The target is a methyltransferase domain-containing protein from Archaea, and the binder is an antibody Fv with a heavy chain (HC) and a light chain (LC), each numbered sequentially from its first residue.

Target sequence: MISKMHIEASDKILDMGAGTGRNVLLMLEYLEKGEVIGLEVGAEMKTQFGENASQYDNLTFRVLRIEQELPFEGAIDKVFISFTLHGFKQKDRINIIENAHRALKTGGKFFILDYNEFDLSKKPAFVGLYLV

Starting design: VH: DVQLQESGPSLVKPSQTLSLTCSVTGDSIRYSAWSWIRKFPGNRLEYMGYVDDIDNTYYNPSLKSRISITRDTSKNQYYLDLNSVTTEDTATYYCANRAGFYWGQGTLVTVSA VL: DIVLTQSPATLSVTPGNSVSLSCRASQSVKNVLHWYQQKSHESPRLLIKYATTSLSGIPSRFSGSGSGTDFTLSINSVETEDFGMYFCQQKYSSPKTFGGGTKLEIK

Here is the predicted structure of the unmutated complex.
């Protein structure tokens, strides 16, 4: 799945709902001068990444609610969200998508990976790819 | 491409504050972490600290409370202030992104009476 | 603090020969060790990250190996542009520390 993002070595990536950090670690393998910002809602995920996460100078974790206003504006090359949107109500999903759009640079890309019952637009089961 | 350039005085007297600026072009400093590193005579490198995207800082304990790293995102600059300098603070000072991929050219600061 | 000990302090080599530079950590840094080259009058240049991963644009004659406490930077068939200082850096534990450097010079 991460290989389908076509990550460039210089990309600045925002992972909305980084979870256990598995996808973040895979993204880091594609990066050289690029960076990942992982957003979490709970402190327990930070603890699971504790010492290991601190070793990555191009990885930043922040505890932020992705459905609330985020401080990212026009600076992100790729936004990724996986298996997270289905757990939100429609109003909150709209807020999350608007946050991703606001965070993206012109020409940036938003990637969604979720279940085929993803409700936002009755989209079929596949990795969603949105261009900004 | 991202470029970093240090600026500031080349000579500072003991007990004064050493103040340097890093000007960054080619990307915004707002969403990344930015470091200062110095190289002493004799080629010893010391990691001084960084400021991150929410203005949290890390400082090397060897500098105790003498160091301050700040940023101004509207100018796309970040700064080093080192208080109460002595001749032992004579070094070439580098700004760099936290990952160490982008470096400035370095600026020699001599602390001398 | 984690102390990184680089050896030898100076390494004299004839171009075309191969060399190995050592970096030893006072305690395990796992693989979180990086190698920099610094030529005269230049800023440091990152060569190898995480012990073994070469950056793009770094000549293939440079390679890194090791983990834990013992690390090696290898340069196969040294070229004249390779002369300068080489530093290892650990980012596993705070404070982040550098080794004392190895000077690579022409024999």
């Amino acid at each position: 799945m991460i290989s389908k993002m076509h990550i460039e070595a210089s990309d600045k990536i925002l992972d909305m709902g980084a979870g256990t950090g598995r996808n973040v670690l895979l993204m880091l393998e594609y990066l050289e001068k690029g960076e990942v910002i992982g957003l979490e809602v709970g402190a327990e995920m930070k603890t699971q990444f504790g010492e290991n996460a601190s070793q990555y100078d191009n990885l930043t974790f922040r505890v932020l609610r992705i459905e609330q206003e985020l401080p990212f504006e026009g600076a992100i090359d790729k936004v990724f969200i996986s298996f997270t949107l289905h757990g939100f109500k429609q109003k909150d999903r709209i807020n999350i998508i608007e946050n991703a759009h606001r965070a993206l640079k012109t020409g940036g890309k938003f990637f969604i990976l979720d279940y085929n019952e993803f409700d936002l637009s009755k989209k079929p089961a596949f990795v969603g790819l949105y261009l900004v | 491409d991202v470029q970093l350039q240090e600026s500031g005085p080349s000579l500072v007297k003991p007990s004064q504050t050493l103040s340097l600026t890093c000007s960054v072009t080619g990307d915004s400093i707002r969403y990344s972490a930015w470091s200062w590193i110095r190289k002493f005579p004799g080629n010893r490198l010391e990691y001084m600290g960084y400021v991150d995207d929410i203005d949290n800082t890390y400082y090397n304990p060897s500098l105790k409370s003498r160091i301050s790293i700040t940023r101004d995102t509207s100018k796309n600059q970040y700064y080093l202030d080192l208080n109460s300098v002595t001749t032992e603070d004579t070094a070439t000072y580098y700004c760099a992104n936290r990952a160490g991929f982008y470096w400035g050219q370095g600026t020699l600061v001599t602390v001398s009476a | 603090d984690i102390v990184l000990t680089q050896s030898p302090a100076t390494l004299s080599v004839t171009p075309g020969n191969s060399v190995s530079l050592s970096c030893r950590a006072s305690q395990s840094v796992k693989n979180v060790l990086h190698w920099y080259q610094q030529k005269s009058h230049e800023s440091p240049r990152l060569l190898i990250k995480y012990a073994t991963t070469s950056l793009s644009g770094i000549p293939s004659r440079f390679s890194g190996s090791g983990s834990g406490t013992d690390f090696t930077l290898s340069i196969n068939s040294v070229e004249t542009e390779d002369f300068g200082m080489y530093f290892c850096q650990q980012k596993y534990s705070s404070p982040k520390t550098f080794g004392g450097g190895t000077k690579l010079e022409i024999k």

Both the structures and the verdicts on binding here are computed, the verdicts being read from predicted complexes, and nothing has been measured at the bench.

Is the mutant with HC R98S, HC Y102W and LC Y92S predicted to be the better binder here? No, it is predicted to be far worse than the starting design, which stays the best design so far. In the starting design Arg98, in CDR-H3, lies against the target's Asp57 and hydrogen-bonds to that residue's backbone and to Thr60. Nearby, HC Tyr102 rests on the target's Lys33, while LC Tyr92, in CDR-L3, only grazes Gln55. The mutant's complex is not modelled with confidence, so its new contacts can't be read. One likely factor is that serine at HC 98 is short and uncharged, with nothing to offer the acidic Asp57, but the three replacements are not separated.

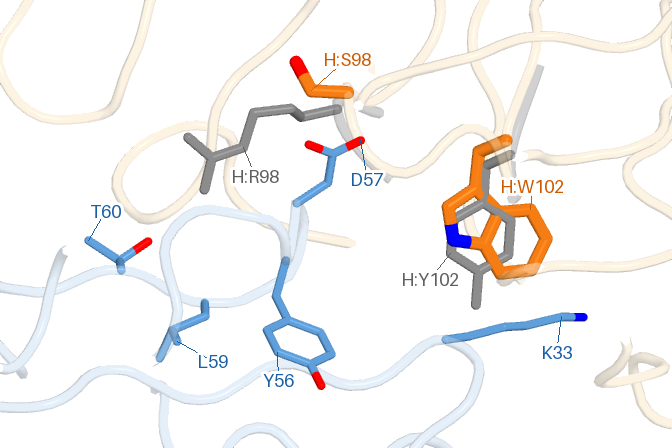
HC R98S and HC Y102W, with the old side chains in gray, the new ones in orange and target residues including Lys33, Asp57 and Thr60 in blue. Each close-up shows one of several predicted models, with close polar atoms joined by dashes; the text goes by what most predictions agree on, which may be fewer bonds.

Does a mutant with HC I54E, HC R98K and LC T52S leave binding intact? No, it is predicted to impair binding badly, and the starting design remains the best design so far. HC Ile54, in CDR-H2, rests on the target's Arg62, and HC Arg98 makes the Asp57 and Thr60 contacts already described. LC Thr52, in CDR-L2, has no lasting contact with the target. On paper these replacements look mild: lysine keeps the positive charge at HC 98, and glutamate puts a negative charge near Arg62. The predicted pose is too uncertain to show what goes wrong, and the old contacts don't explain it.

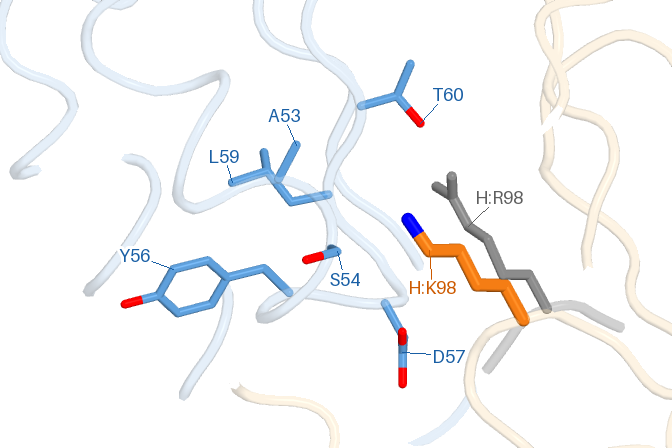
HC R98K beside target residues including Asp57, Leu59 and Thr60.

Should we expect HC Y31Q, HC D53E and LC K96W to boost binding? No, expect a steep decline; the starting design is still the best design so far. HC Tyr31, in CDR-H1, lies against the target's Phe72 and Ala75 and hydrogen-bonds to the backbone of Glu73. HC Asp53, in CDR-H2, forms a salt bridge with Arg62, and LC Lys96, in CDR-L3, forms one with Asp57. Again the mutant has no trustworthy pose. Tryptophan at LC 96 has no charge with which to answer Asp57, which probably hurts, though how much of the drop belongs to it is unknown.

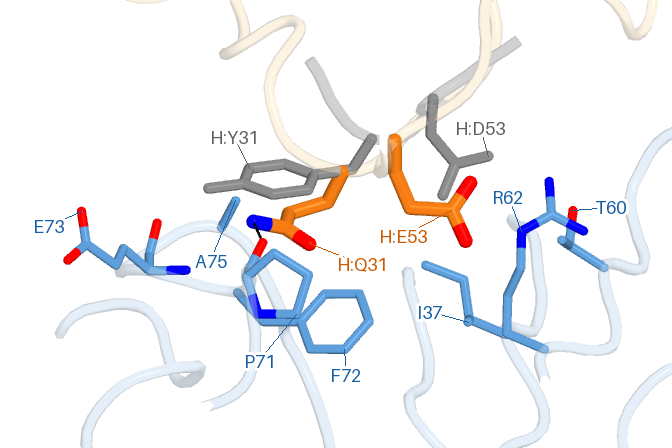
HC Y31Q and HC D53E near the target's Arg62, Phe72, Glu73 and Ala75.

Is the mutant with HC D52E and HC R98Y predicted to be the better binder here? No, it is predicted far worse, and the starting design keeps its place. HC Asp52, in CDR-H2, forms a salt bridge with the target's Arg62; glutamate keeps the charge but is longer. At HC 98, tyrosine replaces the arginine that meets Asp57 and Thr60. The model does not settle on a reliable complex, so neither replacement can be blamed alone. The plainest suspicion is the loss of positive charge opposite Asp57.

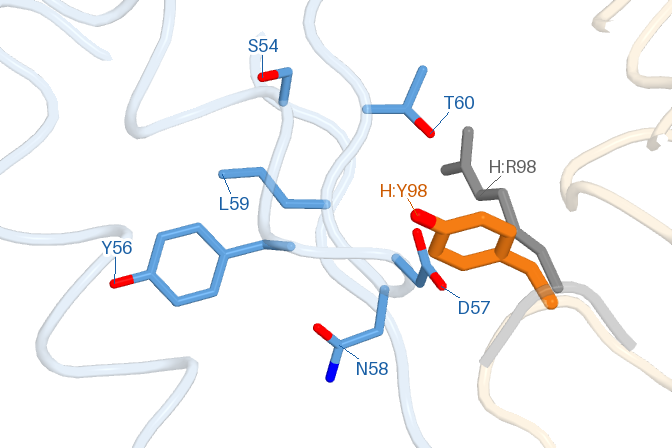
HC R98Y laid onto the earlier design's pose, near target residues including Asp57 and Thr60.

Does a mutant with HC D27E, HC I54L and LC L55P leave binding intact? No, the prediction is a severe loss, and the starting design stays the best design so far. HC Asp27, in CDR-H1, forms a salt bridge with the target's Lys12. HC Ile54 rests on Arg62, and LC Leu55, in CDR-L2, rests on Glu32. Two of these replacements are conservative: glutamate is still acidic and leucine is still greasy. Proline is the bigger change, since it is rigid and may disturb its loop, but with no dependable pose that remains a guess.

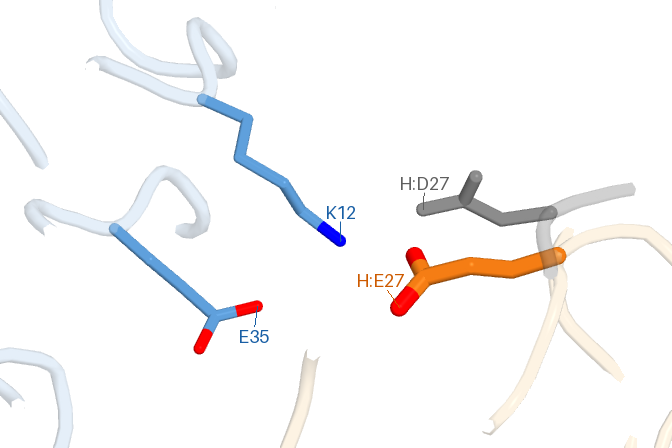
HC D27E near the target's Lys12 and Glu35.

Should we expect HC S28T, HC R98K and LC K96R to boost binding? Yes, a boost is predicted, and all three replacements are carried forward into a new best design so far. The contact list does not make this obvious. HC Lys98 touches Asp57 only lightly, and the hydrogen bonds arginine made there and to Thr60 are gone. HC Ser32 also gives up its hydrogen bond to Lys12. LC Arg96 keeps the salt bridge with Asp57, and HC 28, in CDR-H1, grazes Lys12 before and after. What survives is positive charge around Asp57 from both chains, which may be what matters. HC R98K also appears in the failed mutant with HC I54E and LC T52S, so its effect depends on its company.

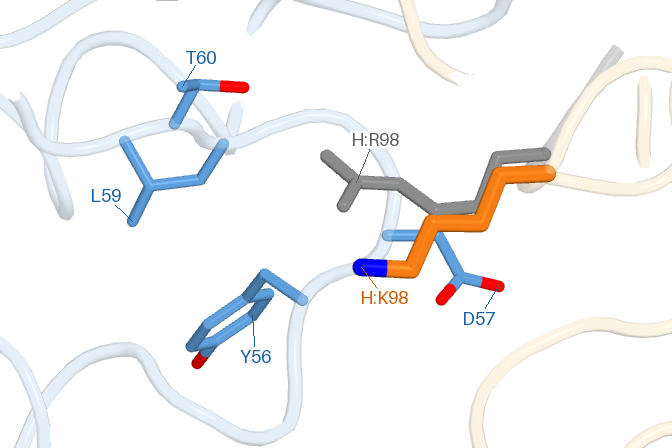
HC R98K near the target's Tyr56, Asp57, Leu59 and Thr60.

Is the mutant with HC I54E and LC T52S predicted to be the better binder here? No, it is predicted worse, so neither replacement is kept. This time the pose can be read. HC Glu54 still rests on the target's Arg62 and even gains a salt bridge with it, while LC 52 has no lasting contact either way. An added salt bridge with a poorer prediction is a useful warning. HC Asp52 and Asp53 already serve Arg62, so a third acid may bring more mutual repulsion than benefit.

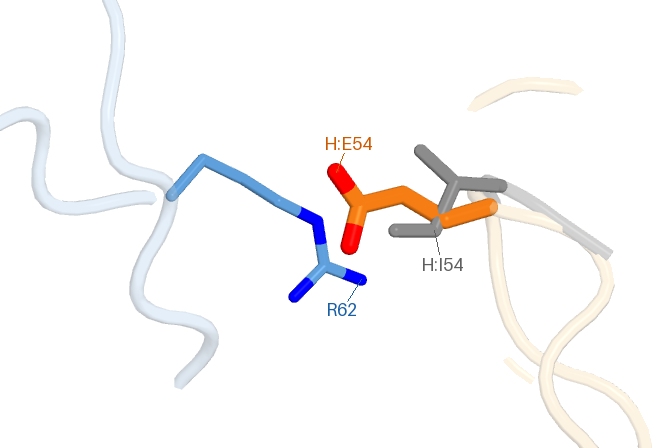
HC I54E beside the target's Arg62.

Does a mutant with HC N56D, LC T53K and LC S94Y leave binding intact? Yes, and it is predicted to improve it, so all three replacements join the best design so far. LC Thr53, in CDR-L2, has no lasting contact, whereas Lys53 forms a salt bridge with the target's Glu29. LC Tyr94, in CDR-L3, now brushes Ser54 and Asp57. HC Asp56, in CDR-H2, touches nothing steadily, as Asn56 did. Elsewhere HC Ala99 comes to rest on Asp57, and LC Arg96 gains a hydrogen bond to the backbone of Ser54. The new pairing of opposite charges at Glu29 is a reasonable part of the explanation, but the mutant does not isolate it.

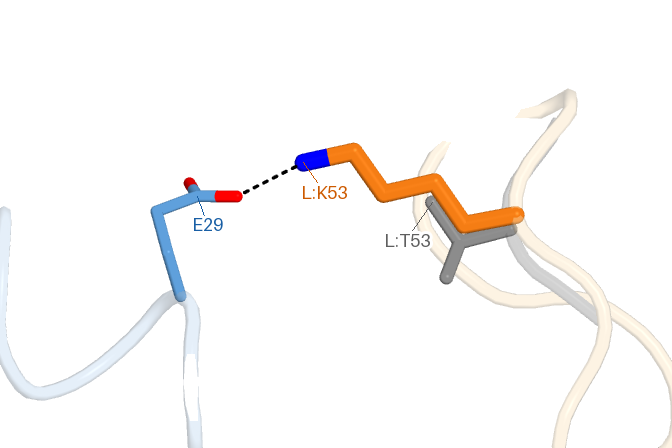
LC T53K near the target's Glu29.

Should we expect HC K98R and HC F101L to boost binding? No, expect a decline, and the best design so far is unchanged. HC Arg98 keeps its contact with the target's Asp57 and gains hydrogen bonds to the backbone of Asp57 and Leu59. HC Phe101, in CDR-H3, rests on Glu32 and Lys33; leucine holds on to Lys33 alone. The extra hydrogen bonds evidently don't rescue the mutant. The smaller, non-aromatic leucine may be what costs it, though the pair is tested only together.

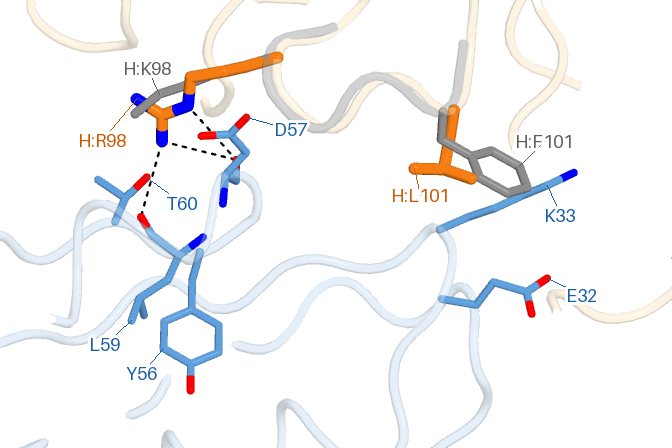
HC K98R and HC F101L near target residues including Glu32, Lys33, Asp57 and Leu59.

Is the mutant with HC K98E and LC Y92R predicted to be the better binder here? No, it is predicted far worse, and neither replacement is kept. HC Glu98 only skims the target's Asp57, and LC Arg92 loses the contact that Tyr92 has with Gln55. The surroundings shift as well: HC Ala99 leaves Asp57, LC Lys53 trades its salt bridge with Glu29 for a hydrogen bond to the backbone of Leu31, and LC Lys49 leaves that same backbone to pair with Asp57. A negative charge facing Asp57 probably repels it, which fits the loosened contact at HC 98.

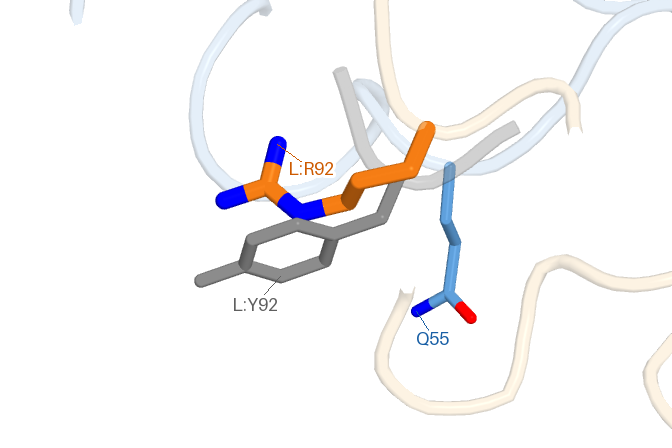
LC Y92R near the target's Gln55.

Does a mutant with HC G100Q and LC N31K leave binding intact? Yes, and it is predicted to improve it, so both replacements are carried forward. HC 100 is in CDR-H3 and LC 31 in CDR-L1, and neither has a lasting contact with the target before or after. The contacts therefore don't explain the gain, and it is better to leave it unexplained than to invent a reason.

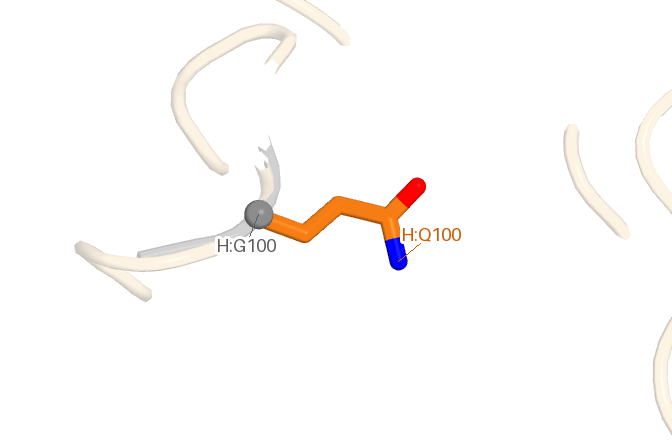
HC G100Q, with no target residue close enough to be drawn.

Should we expect HC S32D and HC F101Q to boost binding? No, expect a drastic decline; the best design so far stands. HC Ser32, in CDR-H1, hydrogen-bonds to the target's Glu35, and HC Phe101 rests on Glu32 and Lys33. The mutant's pose is not reliable enough to read. Aspartate beside Glu35 would set two negative charges against each other, a likely problem, but glutamine also removes the aromatic ring at HC 101, and the two effects can't be untangled.

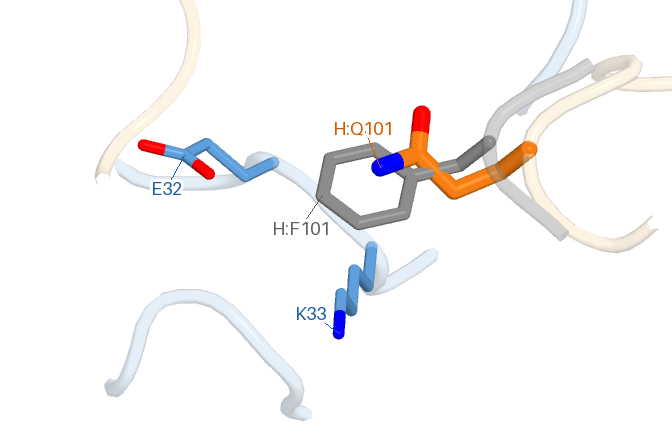
HC F101Q near the target's Glu32 and Lys33.

Is the mutant with HC Y31I, HC D53L and LC S56L predicted to be the better binder here? No, it is predicted far worse, and none of the three is kept. HC Ile31 still lies against the target's Phe72 and Ala75 and adds Lys12, Ile37 and Ile76, but loses tyrosine's hydrogen bonds to the backbone of Pro71 and Glu73. HC Leu53 swaps the salt bridge with Arg62 for contact with Thr60 and Phe72, although HC Asp56 picks up a salt bridge with Arg62. LC Leu56, in CDR-L2, keeps its own backbone's hydrogen bond to Glu32 but not the side chain's. The mutant gains greasy contact and gives up polar partners, which looks like a poor exchange here.

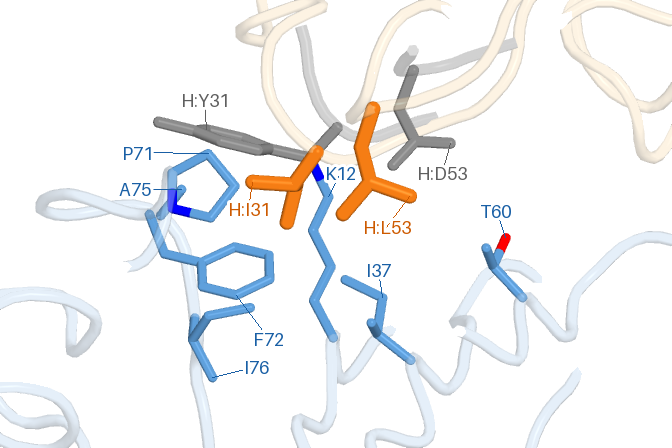
HC Y31I and HC D53L near target residues including Lys12, Thr60, Phe72 and Ala75.

Does a mutant with HC F101W and LC K91D leave binding intact? No, it is predicted to impair binding, and both replacements are dropped. HC Trp101 does well by its contacts, staying on the target's Glu32 and Lys33 and adding a hydrogen bond to the backbone of Glu32. LC Lys91, in CDR-L3, has a salt bridge with Asp57, and aspartate puts a like charge there instead. That repulsion is the likelier cost, although tryptophan is not cleared, because it is never tried alone.

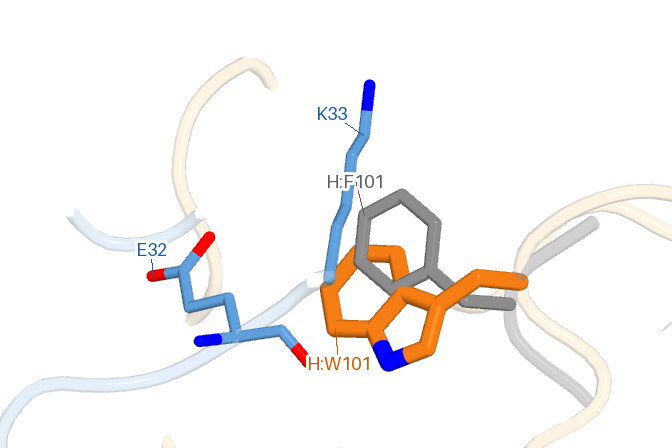
HC F101W near the target's Glu32 and Lys33.

The best design overall is thus the one carrying HC S28T, N56D, R98K and G100Q with LC N31K, T53K, S94Y and K96R, and it is predicted to bind far better than the starting design.

Best design: VH: DVQLQESGPSLVKPSQTLSLTCSVTGDTIRYSAWSWIRKFPGNRLEYMGYVDDIDDTYYNPSLKSRISITRDTSKNQYYLDLNSVTTEDTATYYCANKAQFYWGQGTLVTVSA VL: DIVLTQSPATLSVTPGNSVSLSCRASQSVKKVLHWYQQKSHESPRLLIKYATKSLSGIPSRFSGSGSGTDFTLSINSVETEDFGMYFCQQKYSYPRTFGGGTKLEIK

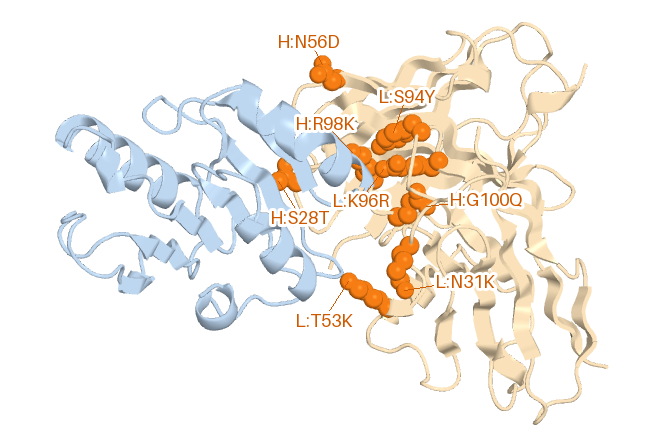
The whole complex of the best design, with the target in pale blue, the binder in pale orange and the side chains that differ from the start as orange spheres.

So what does this target want from a binder? Every mutant combines replacements, so these lessons are leanings. Around the target's Asp57, the predictions favor positive charge: lysine at HC 98 and LC 91, arginine at LC 96. Serine, tyrosine and glutamate at HC 98 all sit in far worse mutants; arginine there is less clear. Lysine at LC 53 suits Glu29.

On the basic side, the predictions favor aspartate at HC 27 for Lys12 and at HC 52 and 53 for Arg62. Even glutamate at these positions appears only in failed mutants. HC 54 is best left as isoleucine, since glutamate fails there twice despite one added salt bridge.

Tyrosine at HC 31 offers both a ring for Phe72 and Ala75 and hydrogen bonds to the backbone nearby. Phenylalanine at HC 101 outlasts leucine, glutamine and tryptophan, and tyrosine at LC 92 outlasts serine and arginine. Leucine at LC 55 and serine at LC 56 are worth keeping against Glu32. Above all, avoid acids facing Asp57 or Glu35, and don't assume that one more contact means a better predicted binder.